User: A small alanine on one of the target's helices sits beneath the place where the binder turns back on itself. The target is a tetratricopeptide repeat protein from Actinomycetes, and the binder is a 63-residue minibinder.

Target sequence: MIQGQDCSFDSSGNDPGRPHGDVYDWFQRGSRLLKEGSPAAAAALLERAAEAEPESRSIREALARAQFNSRQYARAVDSFRLIVAANPTEDYAYFGLGLSLWRTGDMEAAQEPLAIAVAMRPDQRHYVSALNSVRATLRARRAS

Starting binder: MSEEEEEETLEQYRAALRNLPEQRRLVFAKARGSPPAALADLEEVFAARYERIVRRYVLGEEQ

The predicted pose of the binder on its target:
Amino acid sequence: MIQGQDCSFDSSGNDPGRPHGDVYDWFQRGSRLLKEGSPAAAAALLERAAEAEPESRSIREALARAQFNSRQYARAVDSFRLIVAANPTEDYAYFGLGLSLWRTGDMEAAQEPLAIAVAMRPDQRHYVSALNSVRATLRARRAS
Amino acid sequence: MSEEEEEETLEQYRAALRNLPEQRRLVFAKARGSPPAALADLEEVFAARYERIVRRYVLGEEQ
């Protein structure tokens, strides 16, 4: 039975899907842009890659960093939350989450992920400094 | 609240209580050997998470 009335294309020659290599190209280029200091452009490419492969840990990590570095802090919060939910021992992602929350103004919520990051890697001085700074700021606000 | 919304809320509560002990276990295993002050901070973090779950789902308070 021929279904000549359907609006179908011969997809063999006109594949609208994106091959896996296109996602890798976006990921590689986005990662390079991030490394070179172009985080807004990186985030744009990495968002396309994340839409194509939403479960990719590597893409989500690169996207979260690009969002943070391009000052998209609310989006970075969402991205880092997904990372720590799937990977509860990733200290860098707790640190990124804490910094992102701090930048959105939610310093109360920032304390928990920063405390986790410090406990996992107390040798990371910038983790400790961030936690201390958030706590000092909160103490100053409550003293007024 | 409909019966379906109440069941969804209870399932969210049960899922939160199921996931918390495993998250705690993994985090404390990673933090093994850290300074006592940092480990005390972790204890407070997880105690606060438990309290928020109880407040939200048992006491009916909004976060």
């Amino acid at each position: 039975m021929i279904q000549g009335q359907d609006c179908s294309f011969d997809s063999s020659g006109n594949d609208p899907g994106r091959p896996h290599g296109d996602v890798y190209d976006w990921f590689q280029r986005g990662s390079r842009l991030l490394k070179e200091g172009s985080p807004a452009a990186a985030a744009a490419l990495l968002e396309r890659a994340a839409e194509a492969e939403p479960e990719s840990r590597s893409i989500r990590e690169a996207l979260a960093r690009a969002q943070f570095n391009s000052r998209q802090y609310a989006r970075a919060v969402d991205s880092f939350r997904l990372i720590v939910a799937a990977n509860p021992t990733e200290d860098y992602a707790y640190f990124g989450l804490g910094l992102s929350l701090w930048r959105t103004g939610d310093m109360e919520a920032a304390q928990e992920p920063l405390a986790i990051a410090v406990a996992m890697r107390p040798d990371q001085r910038h983790y400790v400094s961030a936690l201390n700074s958030v706590r000092a700021t909160l103490r100053a606000r409550r003293a007024s | 609240m409909s019966e379906e919304e109440e069941e969804e809320t209870l399932e969210q509560y049960r899922a939160a209580l199921r996931n918390l002990p495993e998250q705690r276990r993994l985090v404390f295993a990673k933090a093994r050997g850290s300074p006592p002050a940092a480990l005390a901070d972790l204890e407070e973090v997880f105690a606060a998470r438990y309290e928020r779950i109880v407040r939200r789902y048992v006491l009916g308070e909004e976060q």

How do they fit together?

Model: That alanine is the target's A119. The binder's first helix lies against target P88, T89, D91, M120 and A119, the following loop meets A119 and P122, and the second helix runs along A119, I116, E112 and R135. Every structure and binding effect here is computed rather than measured. Mutations are in the binder, and each variant is compared with the baseline, the best design so far.

User: In the second helix, A48 has no steady contact and R49 forms a salt bridge with target E112. What do A48P and R49L do?

Model: Predicted affinity falls sharply, and no reliable bound structure emerges. Proline lacks the backbone NH that a helix uses for hydrogen bonding, so it may distort this one, but its effect cannot be separated from the leucine's.

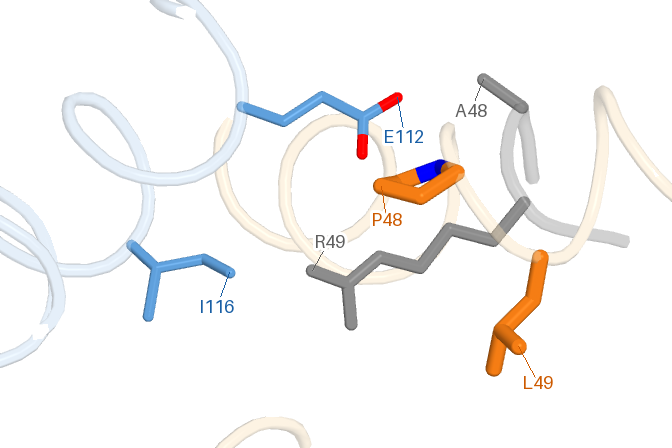
R49L and A48P laid onto the baseline pose near E112 and I116, with old side chains gray, new ones orange and target residues blue. Only one of the repeated predictions is pictured each time, with dashes for its possible hydrogen bonds; the description keeps to bonds found in a majority of the models.

User: A31 in the first helix and A38 in the second both rest on target A119. What about A31W with A38L?

Model: Predicted binding is greatly reduced, leaving the binder's placement uncertain. Alanines let helices approach closely, and either larger side chain could hold them apart.

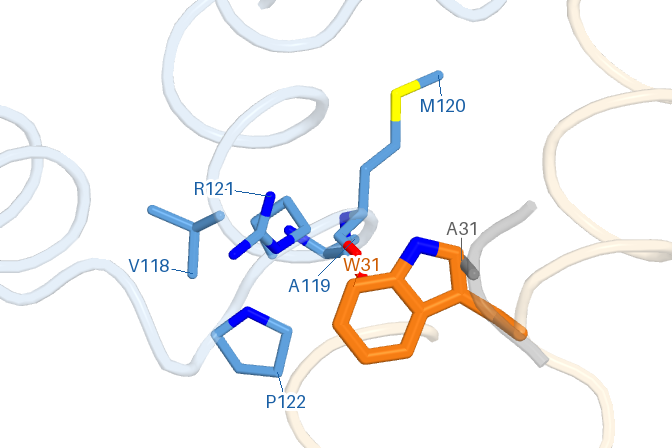
A31W overlaid on the baseline pose beside target A119, M120 and P122.

User: The binder's loop residue P35 lies against target P122. How does P35Q fare?

Model: It brings a large drop in predicted affinity. Q35 finds no lasting partner, although binder S34 gains packing against A119. Proline probably supplies both a nonpolar contact and loop stiffness that glutamine cannot replace.

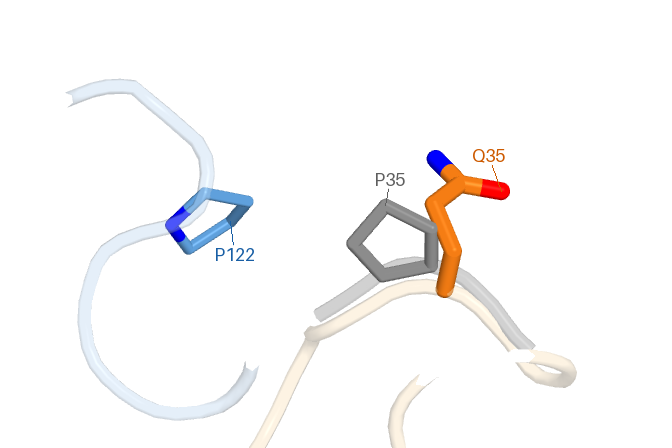
P35Q beside target P122.

User: R52, in the second helix, also forms a salt bridge with target E112. What if R52N is combined with A48D, at the position that touches nothing steadily?

Model: Predicted binding is much reduced. Neither new residue holds a contact with the target. Asparagine lacks arginine's reach and charge, while aspartate adds negative charge near E112 and suits helices poorly, so both may contribute.

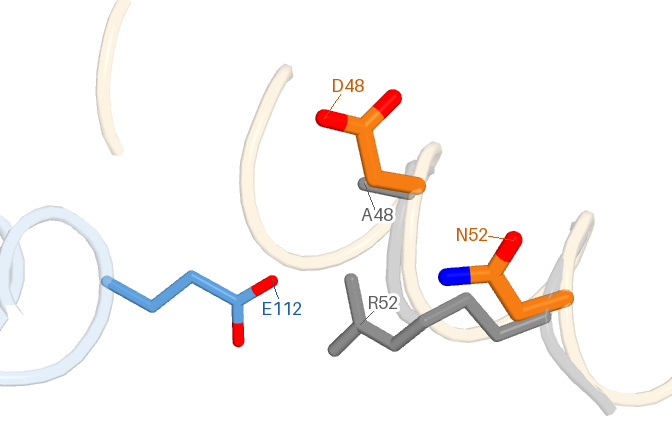
R52N and A48D near target E112.

User: L42, in the second helix, sits against target I116 and A119, and R49 pairs with E112. What happens with L42W and R49F?

Model: Predicted affinity falls steeply, with no dependable model of the complex. Large, rigid rings may be hard to fit along this helix face, though the pair does not reveal which matters more.

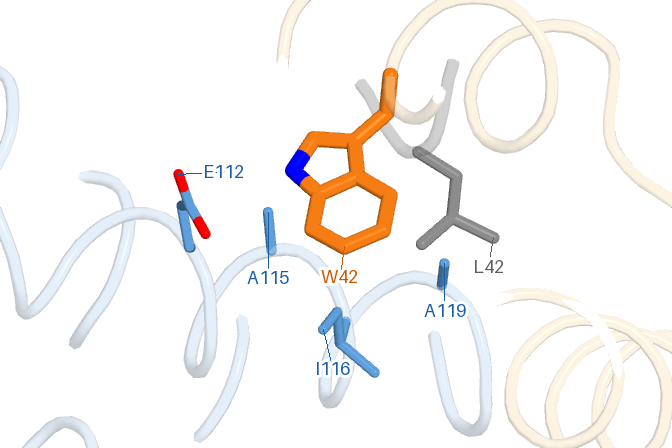
L42W superimposed on the baseline pose near target A115, I116 and A119.

User: And R52E alone, reversing the charge of a residue paired with target E112?

Model: Predicted binding is reduced, though less severely than in the preceding variants. E52 has no stable target contact. The likely cost is trading an attractive charge pair for two acids that repel.

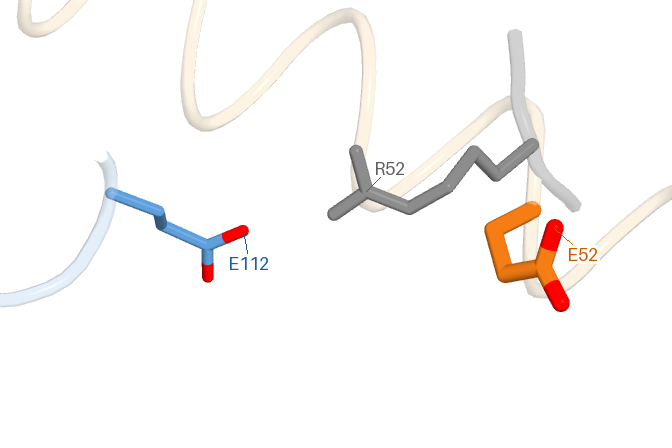
R52E near target E112.

User: R49V with R52N replaces both arginines that pair with target E112. What follows?

Model: A large fall in predicted affinity, and the binding arrangement becomes unclear. E112 is left without either positive partner, and valine and asparagine are both weak helix formers. Either effect could be responsible.

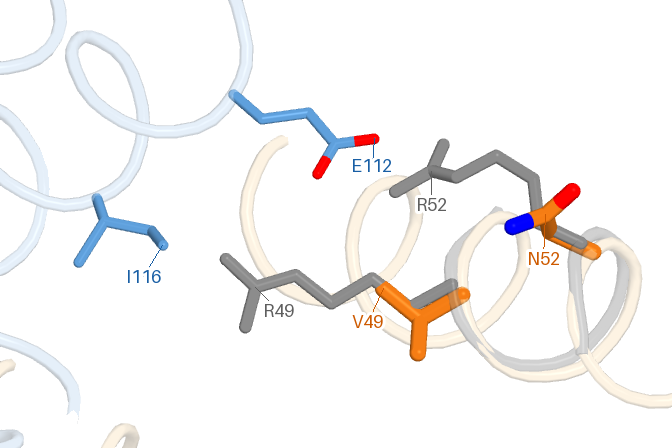
R49V and R52N laid onto the baseline pose near target E112 and I116.

User: K30, in the first helix, hydrogen-bonds to the backbone of target T89, lies against T89 and M120, and forms a salt bridge with D91. What about K30I, with R52Q at the E112 salt bridge?

Model: Predicted binding is strongly reduced, and no trustworthy pose remains. Isoleucine can mimic some of lysine's nonpolar stem but none of its charged tip. Glutamine removes another positive charge, so the loss may be shared.

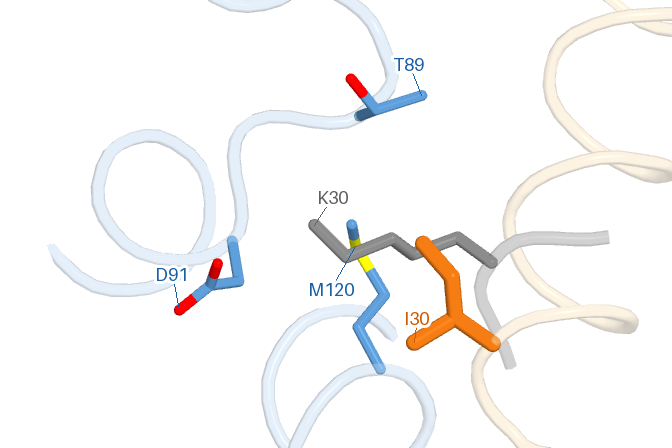
K30I among target T89, D91 and M120.

User: A31V makes a single change at one of the alanines resting on target A119. How does it do?

Model: Predicted affinity falls a long way, and the binder has no well-defined position. Valine adds just two methyl groups, but it branches right beside the backbone. Together with the A31W variant, this suggests very little spare room.

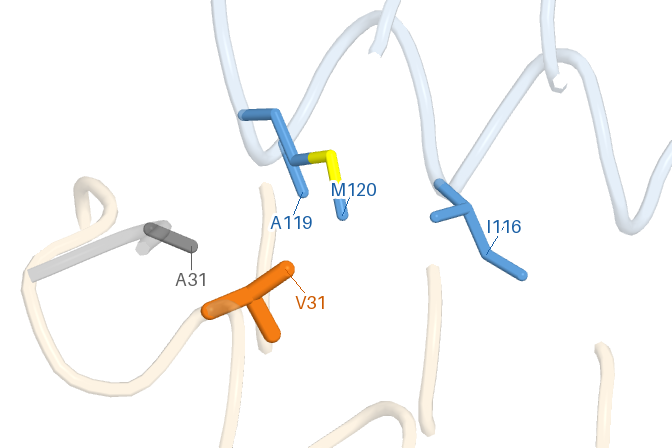
A31V beside target I116, A119 and M120.

User: What about K30Y and A38M, changing the lysine at target T89, D91 and M120 and the second helix's alanine on A119?

Model: Predicted binding is far lower, without a credible bound structure. Tyrosine cannot form the salt bridge to D91, and methionine may crowd A119. The two effects remain entangled.

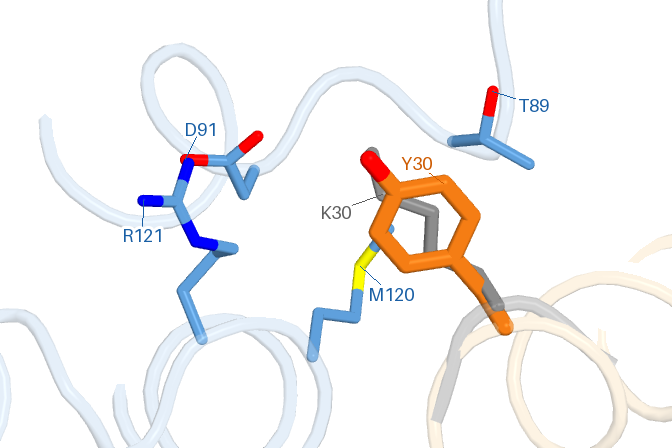
K30Y near target T89, D91 and M120.

User: What does A38R do by itself at that contact with target A119?

Model: Predicted affinity falls heavily, and the complex cannot be modelled with confidence. Leucine, methionine and arginine differ in chemistry but all outsize alanine, so crowding is the simplest explanation, although only arginine appears alone.

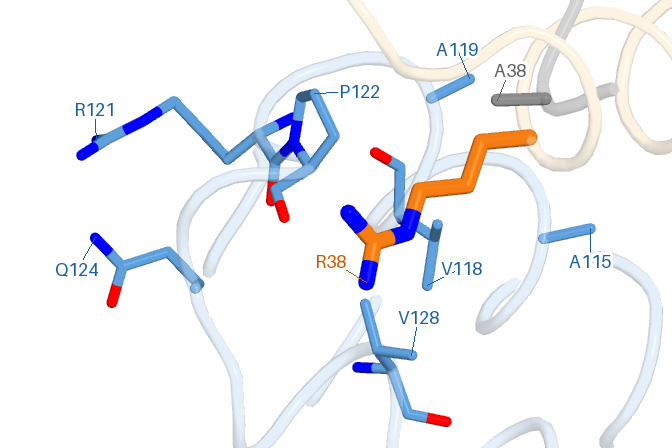
A38R overlaid on the baseline pose near target A115, V118, A119 and P122.

User: P21 and Q23 are in the first helix, and neither keeps a contact with the target. What do P21A and Q23R do?

Model: Predicted binding is improved, and this variant becomes the baseline. R23 hydrogen-bonds to the backbone of target V84 and A85 and lies against P88, plausibly because arginine is long enough to reach the carbonyls at that helix's end. A21 stays clear of the target, but replacing proline may steady the binder's helix. Neither mutation can be given the credit alone.

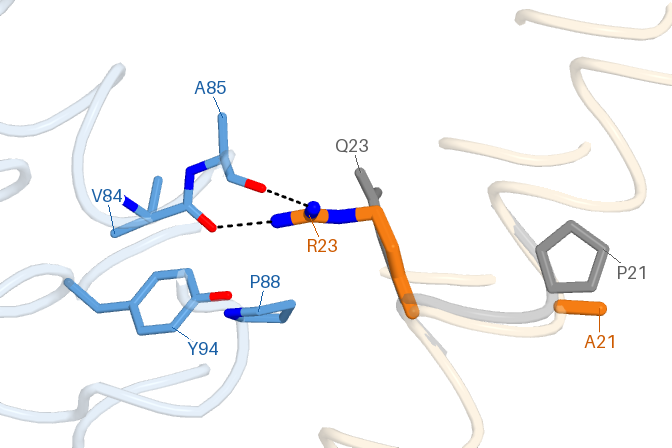
Q23R and P21A with target V84, A85, P88 and Y94.

User: R23 now meets target V84, A85 and P88, while L42 sits on I116 and A119. How about R23F with L42F?

Model: Predicted affinity falls substantially. F23 touches I116 instead, and the backbone hydrogen bonds are gone. F42 keeps I116 and A119, but binder A31 and A38 both lose A119, with A38 moving to V118. The rings seem to shift how the binder sits, though which drives the shift is unresolved.

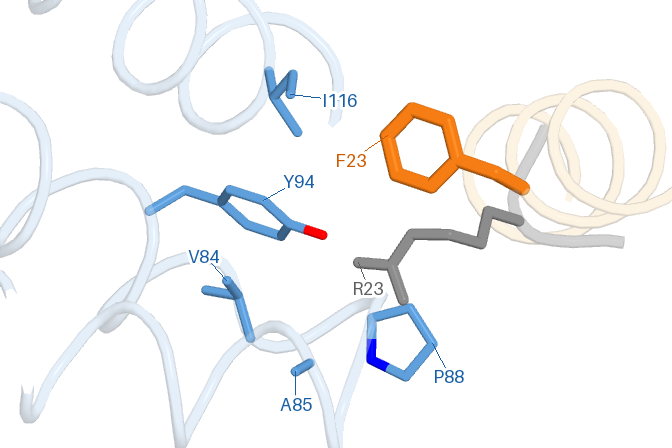
R23F with target V84, A85, P88 and I116.

User: What if L42P alone replaces the leucine on target I116 and A119?

Model: The loss in predicted binding is large, and no convincing pose appears. Proline probably both disrupts the second helix and removes much of leucine's nonpolar contact.

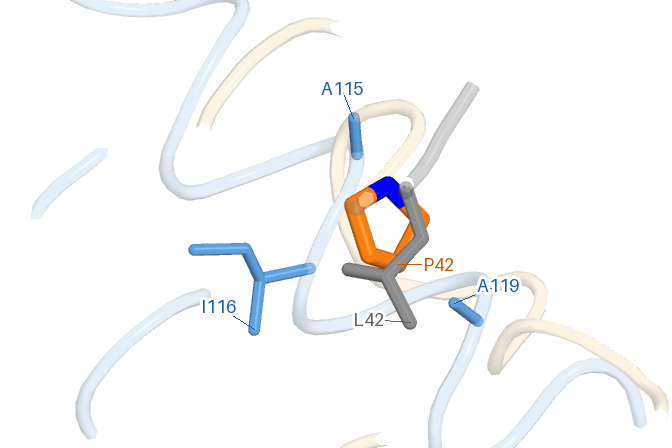
L42P laid onto the baseline pose beside target A115, I116 and A119.

User: In the binder's loop, S34 hydrogen-bonds to the backbone of target A119 and touches P122. What does S34L do?

Model: Predicted affinity falls markedly, leaving the bound geometry in doubt. Leucine has no hydroxyl for hydrogen bonding and needs more room, which probably suits this close approach to the target's backbone poorly.

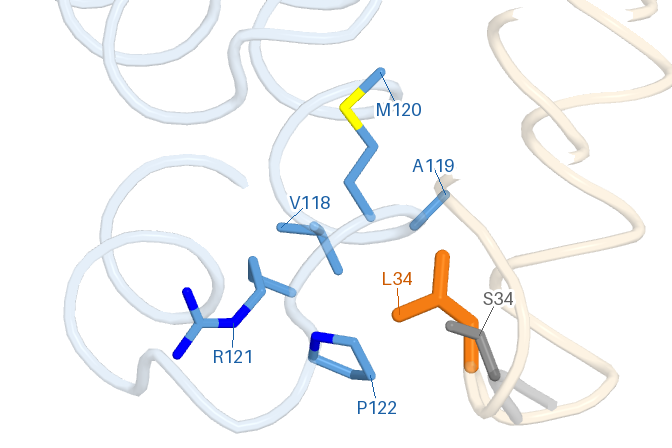
S34L superimposed on the baseline pose near target A119, M120 and P122.

User: And L42W, this time unaccompanied, at the contact with target I116 and A119?

Model: Predicted binding is greatly reduced, with the binder's position unresolved. Tryptophan is therefore enough to cause a large loss, so the earlier pairing says little about R49F. The site appears to need leucine's size and shape as well as its nonpolar character.

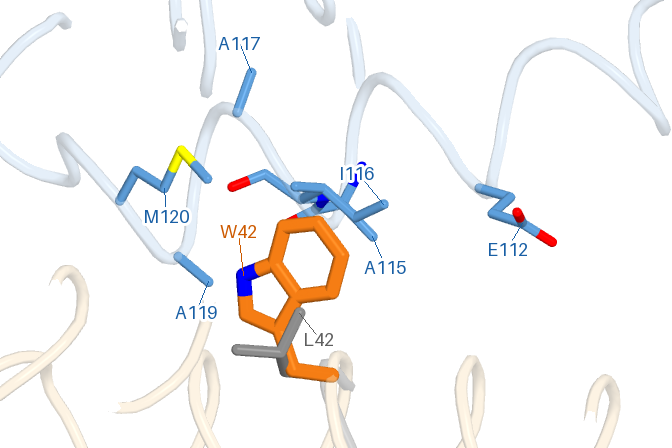
L42W overlaid on the baseline pose near target A115, I116, A119 and M120.

User: V45, in the second helix, lies against target E112 and I116. What happens when V45K joins S34Y, at the serine that meets A119 and P122?

Model: Predicted affinity falls sharply, and no reliable complex results. Lysine might pair with E112, but it also brings charge beside nonpolar I116. Tyrosine may crowd the loop as leucine seems to, so the lysine cannot be judged separately.

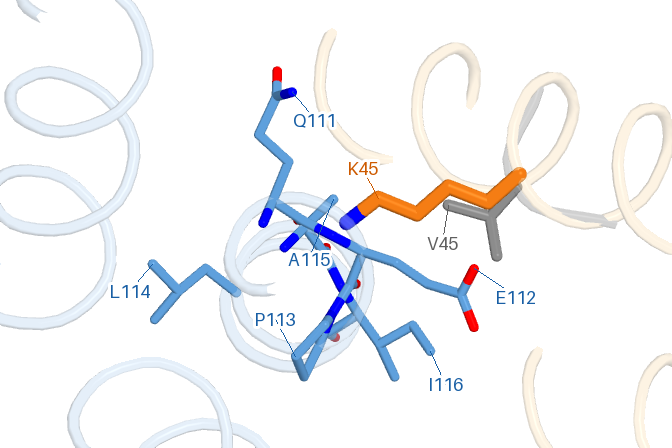
V45K laid onto the baseline pose near target E112, A115 and I116.

User: What about R49M alone, replacing one of the arginines in a salt bridge with target E112?

Model: Predicted affinity rises, and the mutation is carried into the baseline. M49 only grazes E112 and I116, and binder R23 loses its hydrogen bond to A85, so the contacts do not explain the gain. Methionine does suit helices, and R52 still pairs with E112. The salt bridge from position 49 appears dispensable, so the earlier losses involving R49 may owe more to the accompanying mutations or to the particular replacements.

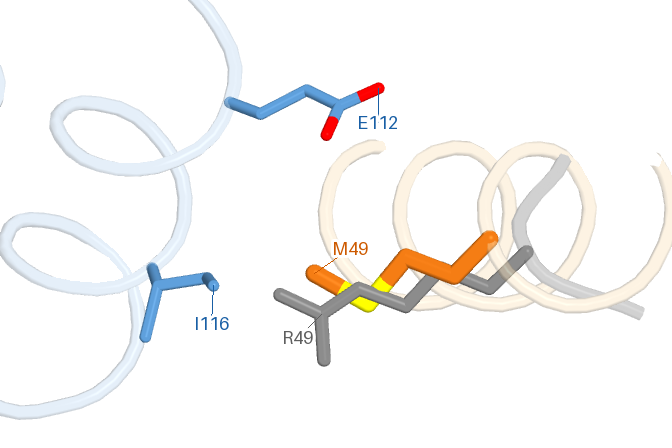
R49M beside target E112 and I116.

User: Which design comes out best overall?

Model: The one carrying P21A, Q23R and R49M. It has a confidently modelled interface and better predicted binding than the start.

Final sequence: MSEEEEEETLEQYRAALRNLAERRRLVFAKARGSPPAALADLEEVFAAMYERIVRRYVLGEEQ

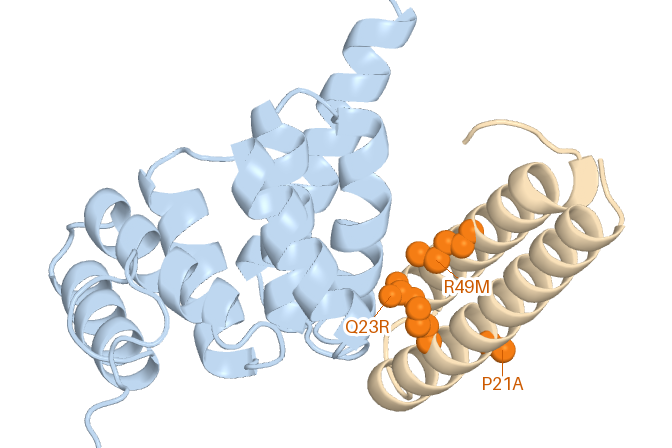
The final complex, with the target pale blue, the binder pale orange and side chains that differ from the start as orange spheres.

User: What does this target want from a binder?

Model: The predictions favor a close fit around target A119 and P122, with alanines at binder positions 31 and 38, serine at 34 and proline at 35. Moderately sized nonpolar residues cover the neighboring surface: L42 and V45 on target I116, V27 on M120 and L26 on P88. Of these, only position 42 is varied alone.

Around that center, the modelled interface pairs opposite charges: binder K30 with target D91, R52 with E112, and D41, which is never varied, with R135. Arginine at 23, beside target P88, is favored together with alanine at 21, and methionine is preferred to arginine at 49.

The predictions disfavor larger side chains at 31, 34 and 38, tryptophan or proline at 42, glutamine in place of the loop's proline, and an acid at 52 facing target E112.